# Minibinder design against a phosphotransferase system enzyme IIB component

The target is a phosphotransferase system enzyme IIB component from Bacillaceae.

Target sequence: MKTIIVACSGALATSMVVASKVDRLLKDHKITATIVECRLTEIEEKRDQVDLIITTTNVYRSYGVPTLHGLPFLSGAGVSRVSDEILSYLT

Starting binder: SNAEKALVRVITNLVLFVDSNFSPKDKKIQAMLLAIVIPVLRDGFGNGLTSEEIEKEVEERLEKKVKGKDKRYYKIKDKLMRGLKRILEEHKNQ

Co-folded model of the target and the binder:
Amino acid sequence: MKTIIVACSGALATSMVVASKVDRLLKDHKITATIVECRLTEIEEKRDQVDLIITTTNVYRSYGVPTLHGLPFLSGAGVSRVSDEILSYLT
Amino acid sequence: SNAEKALVRVITNLVLFVDSNFSPKDKKIQAMLLAIVIPVLRDGFGNGLTSEEIEKEVEERLEKKVKGKDKRYYKIKDKLMRGLKRILEEHKNQ
Repeated sequence: MKTIIVACSGALATSMVVASKVDRLLKDHKITATIVECRLTEIEEKRDQVDLIITTTNVYRSYGVPTLHGLPFLSGAGVSRVSDEILSYLT
Repeated sequence: SNAEKALVRVITNLVLFVDSNFSPKDKKIQAMLLAIVIPVLRDGFGNGLTSEEIEKEVEERLEKKVKGKDKRYYKIKDKLMRGLKRILEEHKNQ
């Protein structure tokens, strides 16, 4: 069972929207994973149990876990590329 | 395309605005309203609408969505519209 963080810088509404899109992607590919929404500041304490991080904003540090920018799920631009990357980390 | 670049810039600024200006306690309302705003932005820029036309369509859709809801919905909608209006105006001037 893989665990994915979807993280934003504050309000969690944007991570909620992105998490919904990621959940749909996983269901469409019949992949079971746990999706956890949190703030960027909370990632460090959770990262030991996490296989992938998706952020709604640009992040300029490493957490030691694969990290992707999830804006394509909001904009629609580049969704296929980000989706393929997510799937490669989970399969 | 220029439409995709505009959309990405506007959505990036919208994400920053929402993350910085709203409380997570109302995240469900915010996400519900964003689920309306984002497709209108995408379709508007994709169809070549002006910032003013996009703003009007967003406001009409959000007003319809919050009609009859409690005060929190109206306050969050108004704040979201104020942020979006500024974002669209700044984009127009660049």

All structures and binding outcomes here are predicted by computer, not measured.

## Round 1

The binder takes two mutations, valine 18 to alanine and serine 23 to asparagine. Val18, in its first helix, rests on target Thr14, while Ser23, in the following loop, grazes target Ala11.

The pair ranks far worse than the starting design and yields no reliable pose. Shortening Val18 may remove useful packing, but the two effects cannot be separated.

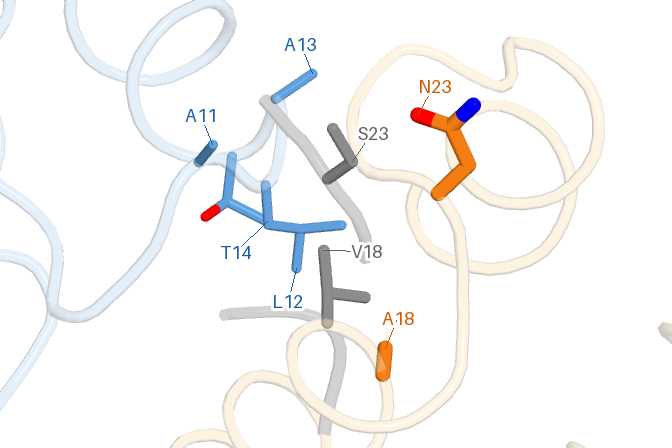
Valine 18 to alanine and serine 23 to asparagine near target Ala11 to Thr14, with old side chains gray, new ones orange and target residues blue. Here and below, any dashes link polar atoms that lie close in one sampled model; the text goes by what most predictions agree on, which may be fewer bonds.

## Round 2

The mutation is threonine 12 to glutamate, in the binder's first helix. Thr12 only brushes target Leu71.

The calculation favors it, and this design becomes the current lead. Glu12 packs against Leu71, probably because its longer carbon stem reaches the leucine while the charged tip can remain in water.

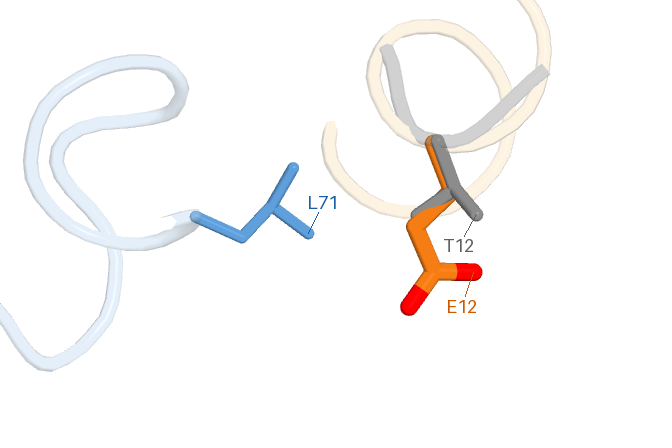
Threonine 12 to glutamate beside target Leu71.

## Round 3

This round combines leucine 7 to methionine with aspartate 19 to histidine, both in the first helix. Leu7 lies against target Ser75. Asp19 hydrogen-bonds to the Ser9 backbone and to the side chains of Ser9 and Thr14 on the target.

The variant is strongly disfavored, with no dependable placement. A histidine ring is unlikely to reproduce a compact carboxylate's hydrogen bonds, though Met7 may also contribute.

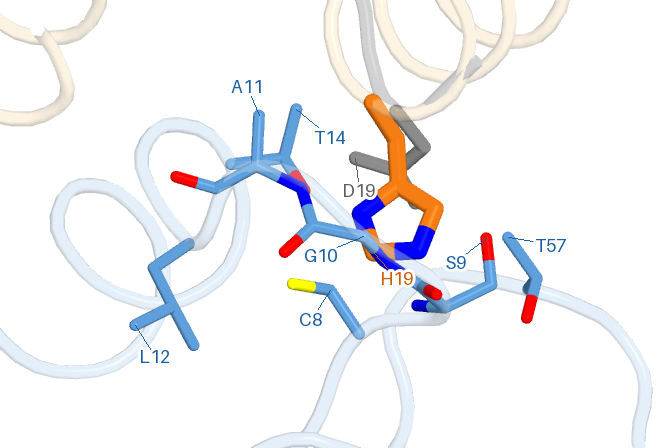
Aspartate 19 to histidine, overlaid on the lead's pose near target Ser9 and Thr14.

## Round 4

Binder Val18, which packs against target Thr14, changes alone: valine 18 to aspartate.

Against the current lead it ranks far worse, and the model cannot settle on a complex. A charge probably sits poorly where valine offered a nonpolar surface.

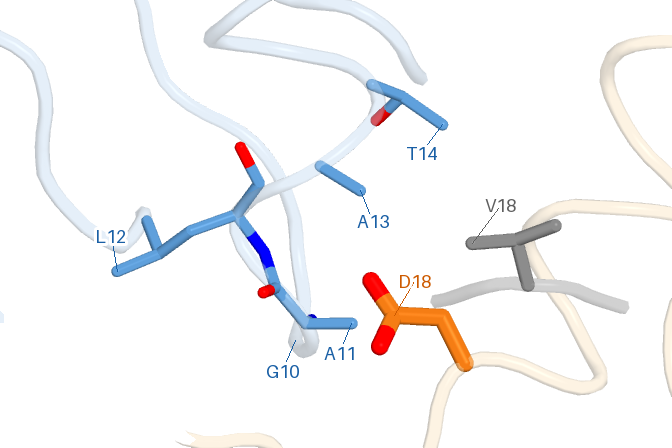
Valine 18 to aspartate, overlaid on the lead's pose near target Ala13 and Thr14.

## Round 5

Next is valine 15 to asparagine. Val15, in the binder's first helix, contacts target Thr14 and Thr56.

The calculation heavily disfavors the change and gives no trustworthy pose. Threonines have methyl groups as well as hydroxyls, and this spot seems to call for nonpolar packing that an amide cannot supply.

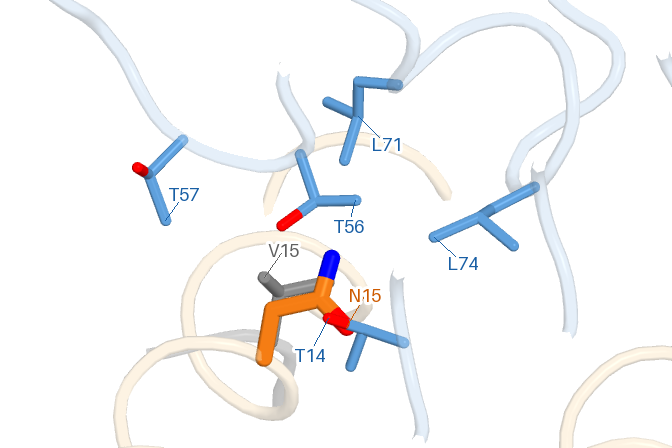
Valine 15 to asparagine, overlaid on the lead's pose near target Thr14 and Thr56.

## Round 6

The binder's second helix receives lysine 27 to isoleucine and arginine 42 to isoleucine. Lys27 lies across target Leu12, Ala13 and Met16. Arg42 packs on target Ser75 and hydrogen-bonds to its backbone.

Together they rank far worse, leaving the binding mode uncertain. Isoleucine has neither lysine's reach nor arginine's hydrogen-bond donors, and either loss could matter.

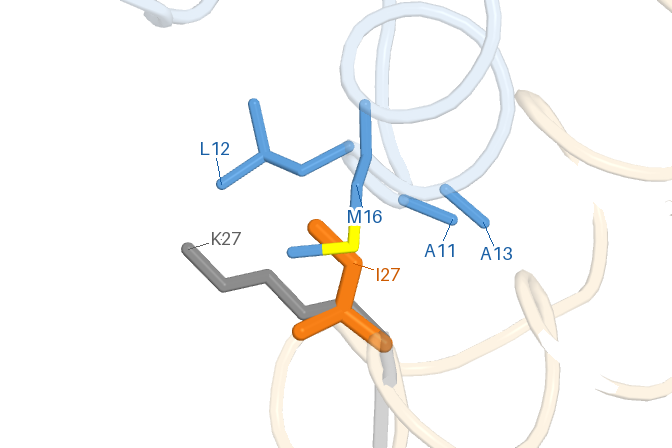
Lysine 27 to isoleucine, overlaid on the lead's pose near target Leu12, Ala13 and Met16.

## Round 7

The mutations are glutamate 4 to aspartate and glutamate 12 to leucine, in the first helix. These binder glutamates touch target Ala77 and Leu71, respectively.

This combination is disfavored by a wide margin. Asp4 keeps no consistent target contact, and Leu12 only skims Leu71. Lost reach at either site may be responsible, and a more hydrophobic residue evidently does not guarantee closer packing.

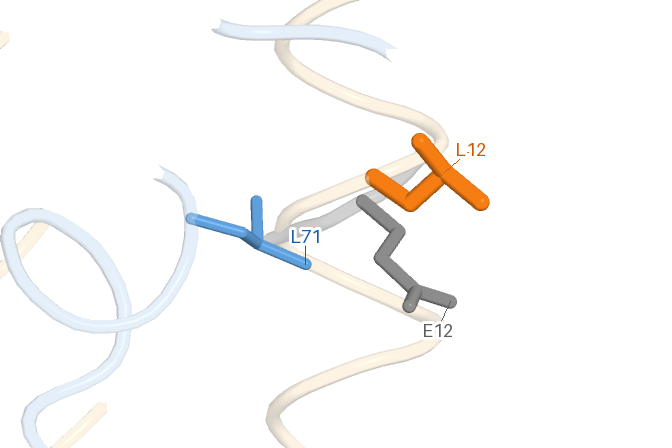
Glutamate 12 to leucine beside target Leu71.

## Round 8

Here the mutation is glutamine 30 to arginine. Gln30, in the binder's second helix, sits against target Ala13.

The design drops far below the current lead in the ranking, without a credible pose. Arginine's length or positive charge may be hard to accommodate so close to the target.

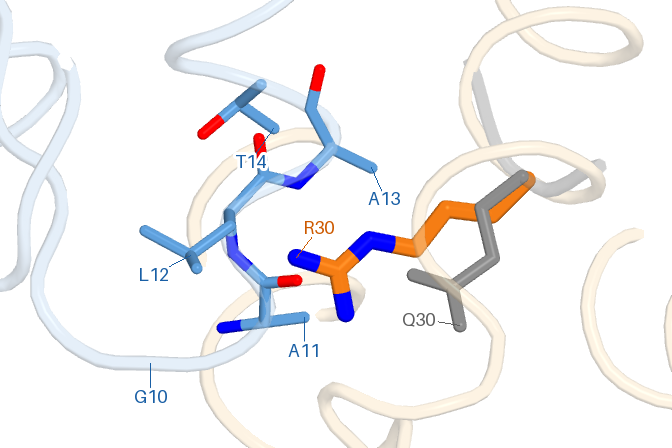
Glutamine 30 to arginine, overlaid on the lead's pose near target Ala13.

## Round 9

Leucine 7 to asparagine is paired with leucine 34 to alanine. Binder Leu7 contacts target Ser75, and Leu34, in the second helix, contacts target Ala13.

The pair is sharply disfavored, and no firm arrangement emerges. Both mutations remove hydrophobic surface, which could weaken the predicted interface or the binder's own fold.

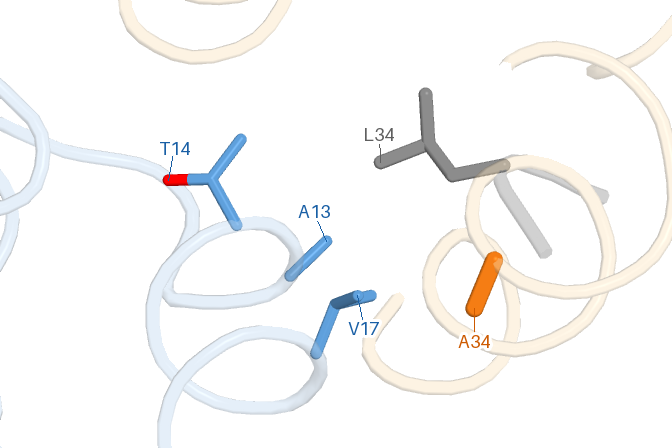
Leucine 34 to alanine, overlaid on the lead's pose near target Ala13 and Val17.

## Round 10

The mutation is alanine 31 to leucine, where the binder's second helix meets target Met16.

It ranks much worse. Leu31 still packs on Met16, but binder Lys28 loses that methionine and binder Leu34 loses target Ala13. The larger side chain probably props the helix away from the target.

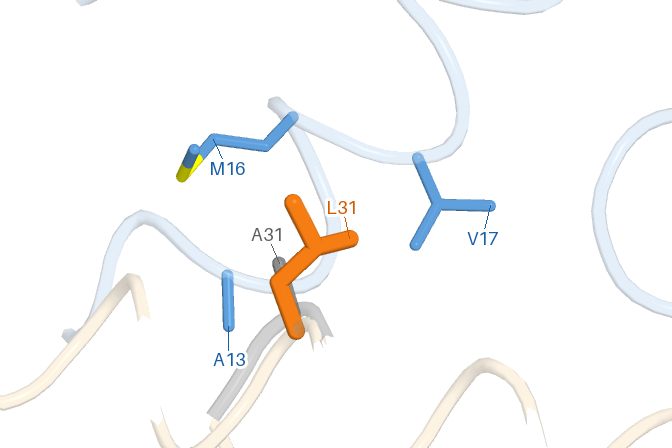
Alanine 31 to leucine beside target Ala13, Met16 and Val17.

## Round 11

This round tests lysine 28 to proline. Lys28, early in the binder's second helix, leans on target Met16.

The calculation disfavors it, and the current lead stands. Pro28 hardly reaches Met16. Losing lysine's long stem is a plausible cause, and proline may also strain the helix.

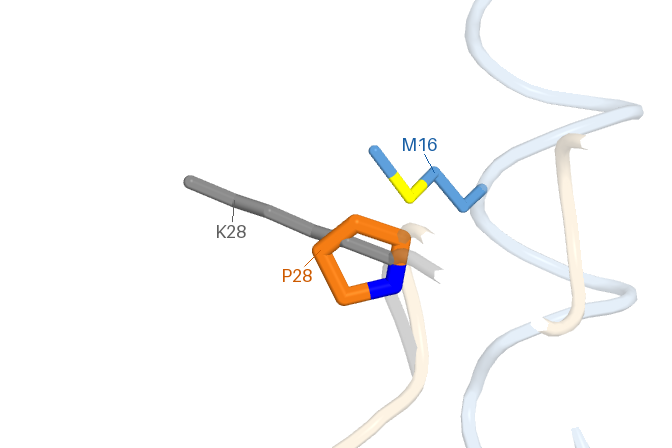
Lysine 28 to proline beside target Met16.

## Round 12

Glutamate 12 to asparagine comes with aspartate 19 to methionine. Binder Glu12 packs against target Leu71, and Asp19 hydrogen-bonds to target Ser9 and Thr14.

The result ranks far worse and has no convincing pose. Methionine cannot replace the carboxylate's hydrogen bonds, a likely cause, although the shorter Asn12 may add to the loss.

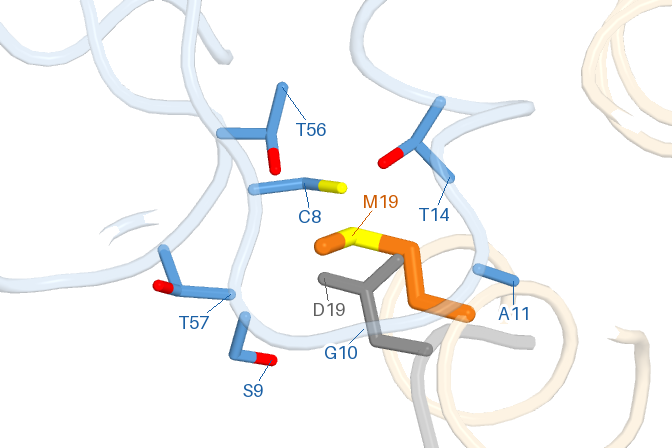
Aspartate 19 to methionine, overlaid on the lead's pose near target Ser9 and Thr14.

## Round 13

The mutations are isoleucine 11 to leucine and proline 24 to serine. Ile11, in the binder's first helix, contacts target Leu71, Leu74 and Ser75. Pro24, in the binder's loop, rests on target Ala11 and Leu12.

The calculation strongly favors this pair, which joins Glu12 in the current lead. Leu11 keeps Leu74 and Ser75 but gives up Leu71. Ser24 retains proline's contacts and adds a hydrogen bond to target Arg39. That bond is a plausible source of the gain, but leucine's shape may help too, and neither mutation is tested alone.

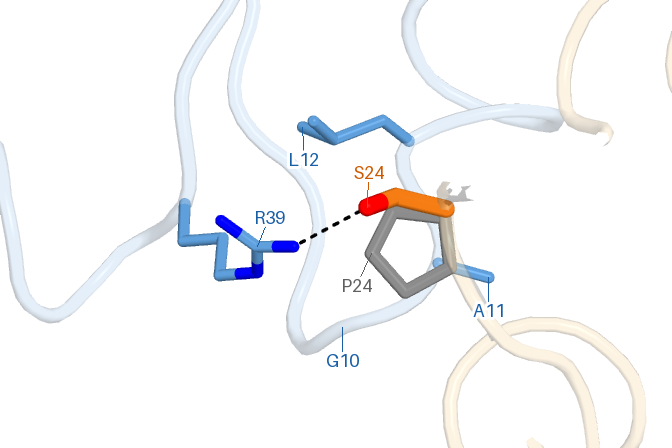
Proline 24 to serine near target Ala11, Leu12 and Arg39.

## Round 14

Leucine 7 to methionine returns, now with glutamate 12 to aspartate. In the current lead, Leu7 touches target Ser75 and Glu12 touches target Leu71.

The variant ranks worse. Both new residues keep those partners, but contacts change elsewhere. Binder Leu16 gains packing on target Thr57, and Asp19 a hydrogen bond to target Thr56. Meanwhile, binder Leu11, Ser24 and Leu34 lose target Leu74, Ala11 and Val17, respectively. The lost packing may outweigh the gains.

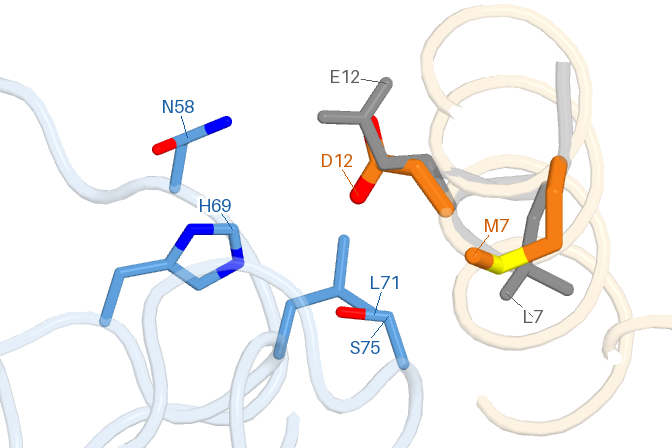
Glutamate 12 to aspartate and leucine 7 to methionine near target Leu71 and Ser75.

## Round 15

This round joins valine 15 to histidine with lysine 27 to aspartate. Binder Val15 sits on target Thr14 and Thr56, and Lys27 spans target Leu12, Ala13 and Met16.

The ranking is far worse, and the pose is unresolved. Histidine may be too bulky and polar for valine's place, while aspartate brings a short, charged group to a nonpolar patch. Either could account for the drop.

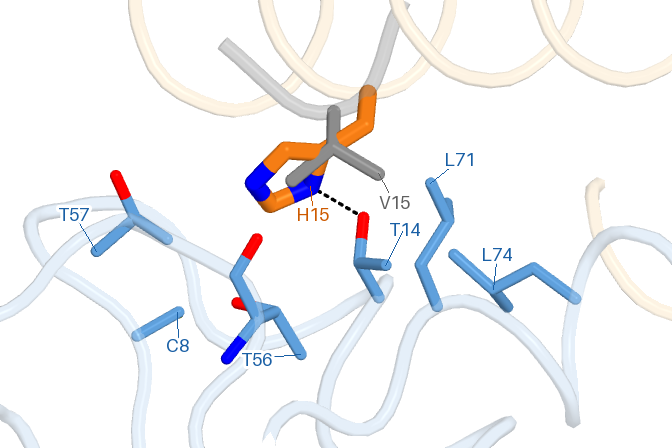
Valine 15 to histidine near target Thr14, Thr56 and Leu74.

## Round 16

The mutations are leucine 11 to tyrosine and aspartate 19 to asparagine. Binder Leu11 packs on target Leu74 and Ser75. Asp19 packs on target Cys8 and Ser9, hydrogen-bonds to Ser9 and Thr14, and forms a backbone-to-backbone bond with Ala11.

The calculation strongly disfavors the pair. The binder shifts, with Tyr11 packing on target Thr56, Leu71 and Leu74 and bonding to the Thr56 backbone. Asn19 merely packs on target Gly10. Binder Glu12 leaves Leu71 for hydrogen bonds to target Thr57 and the Asn58 backbone, while Leu7 loses Ser75 and Val15 loses Thr14. Tyrosine's bulk, the missing charge at position 19, or both may drive the move.

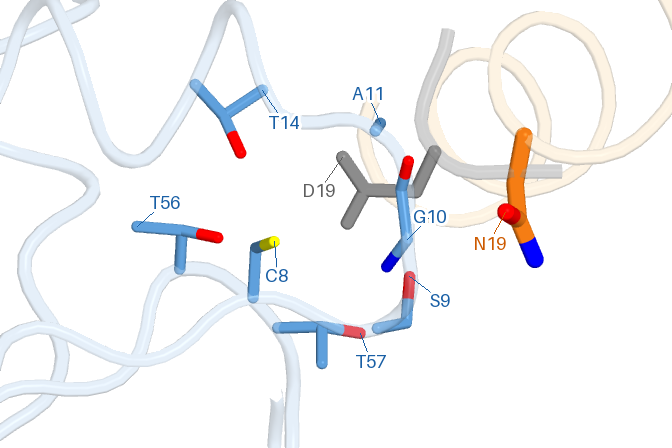
Aspartate 19 to asparagine near target Ser9, Gly10 and Thr14.

## What the predictions favor

The best design comes from round 13 and carries threonine 12 to glutamate, isoleucine 11 to leucine and proline 24 to serine. It ranks far better than the start, with a confidently predicted interface.

Final binder: SNAEKALVRVLENLVLFVDSNFSSKDKKIQAMLLAIVIPVLRDGFGNGLTSEEIEKEVEERLEKKVKGKDKRYYKIKDKLMRGLKRILEEHKNQ

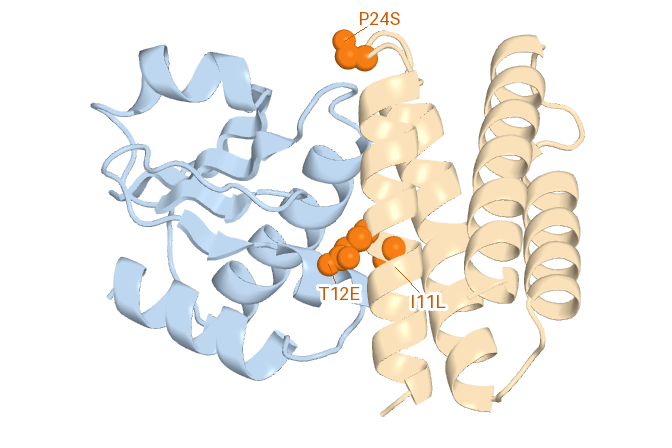
The final complex, with the target pale blue, the binder pale orange and side chains that differ from the start as orange spheres.

The predictions favor a carboxylate at binder position 19, hydrogen-bonded to target Ser9 and Thr14. Every replacement ranks far worse, though each comes with a second mutation. Beside it, Val15 and Val18 supply compact nonpolar packing on Thr14. Along the target's Leu71 to Ser75 stretch, the favored binder offers aliphatic Leu7, Val8, Leu11 and Ile38, the long stem of Glu12, and Arg42, now bonded to the Leu74 backbone.

Target Leu12, Ala13, Met16 and Val17 are covered by the stems of binder Lys27 and Lys28, together with Gln30, a small Ala31 and hydrophobic Leu34. In the binder's loop, Ser24 provides a small polar partner for target Arg39.

The clearest things to avoid, each disfavored on its own, are an amide at binder position 15, an acid at 18, proline at 28, arginine at 30 and leucine's extra bulk at 31. The calculation also tends to disfavor new contacts that come at the expense of established packing.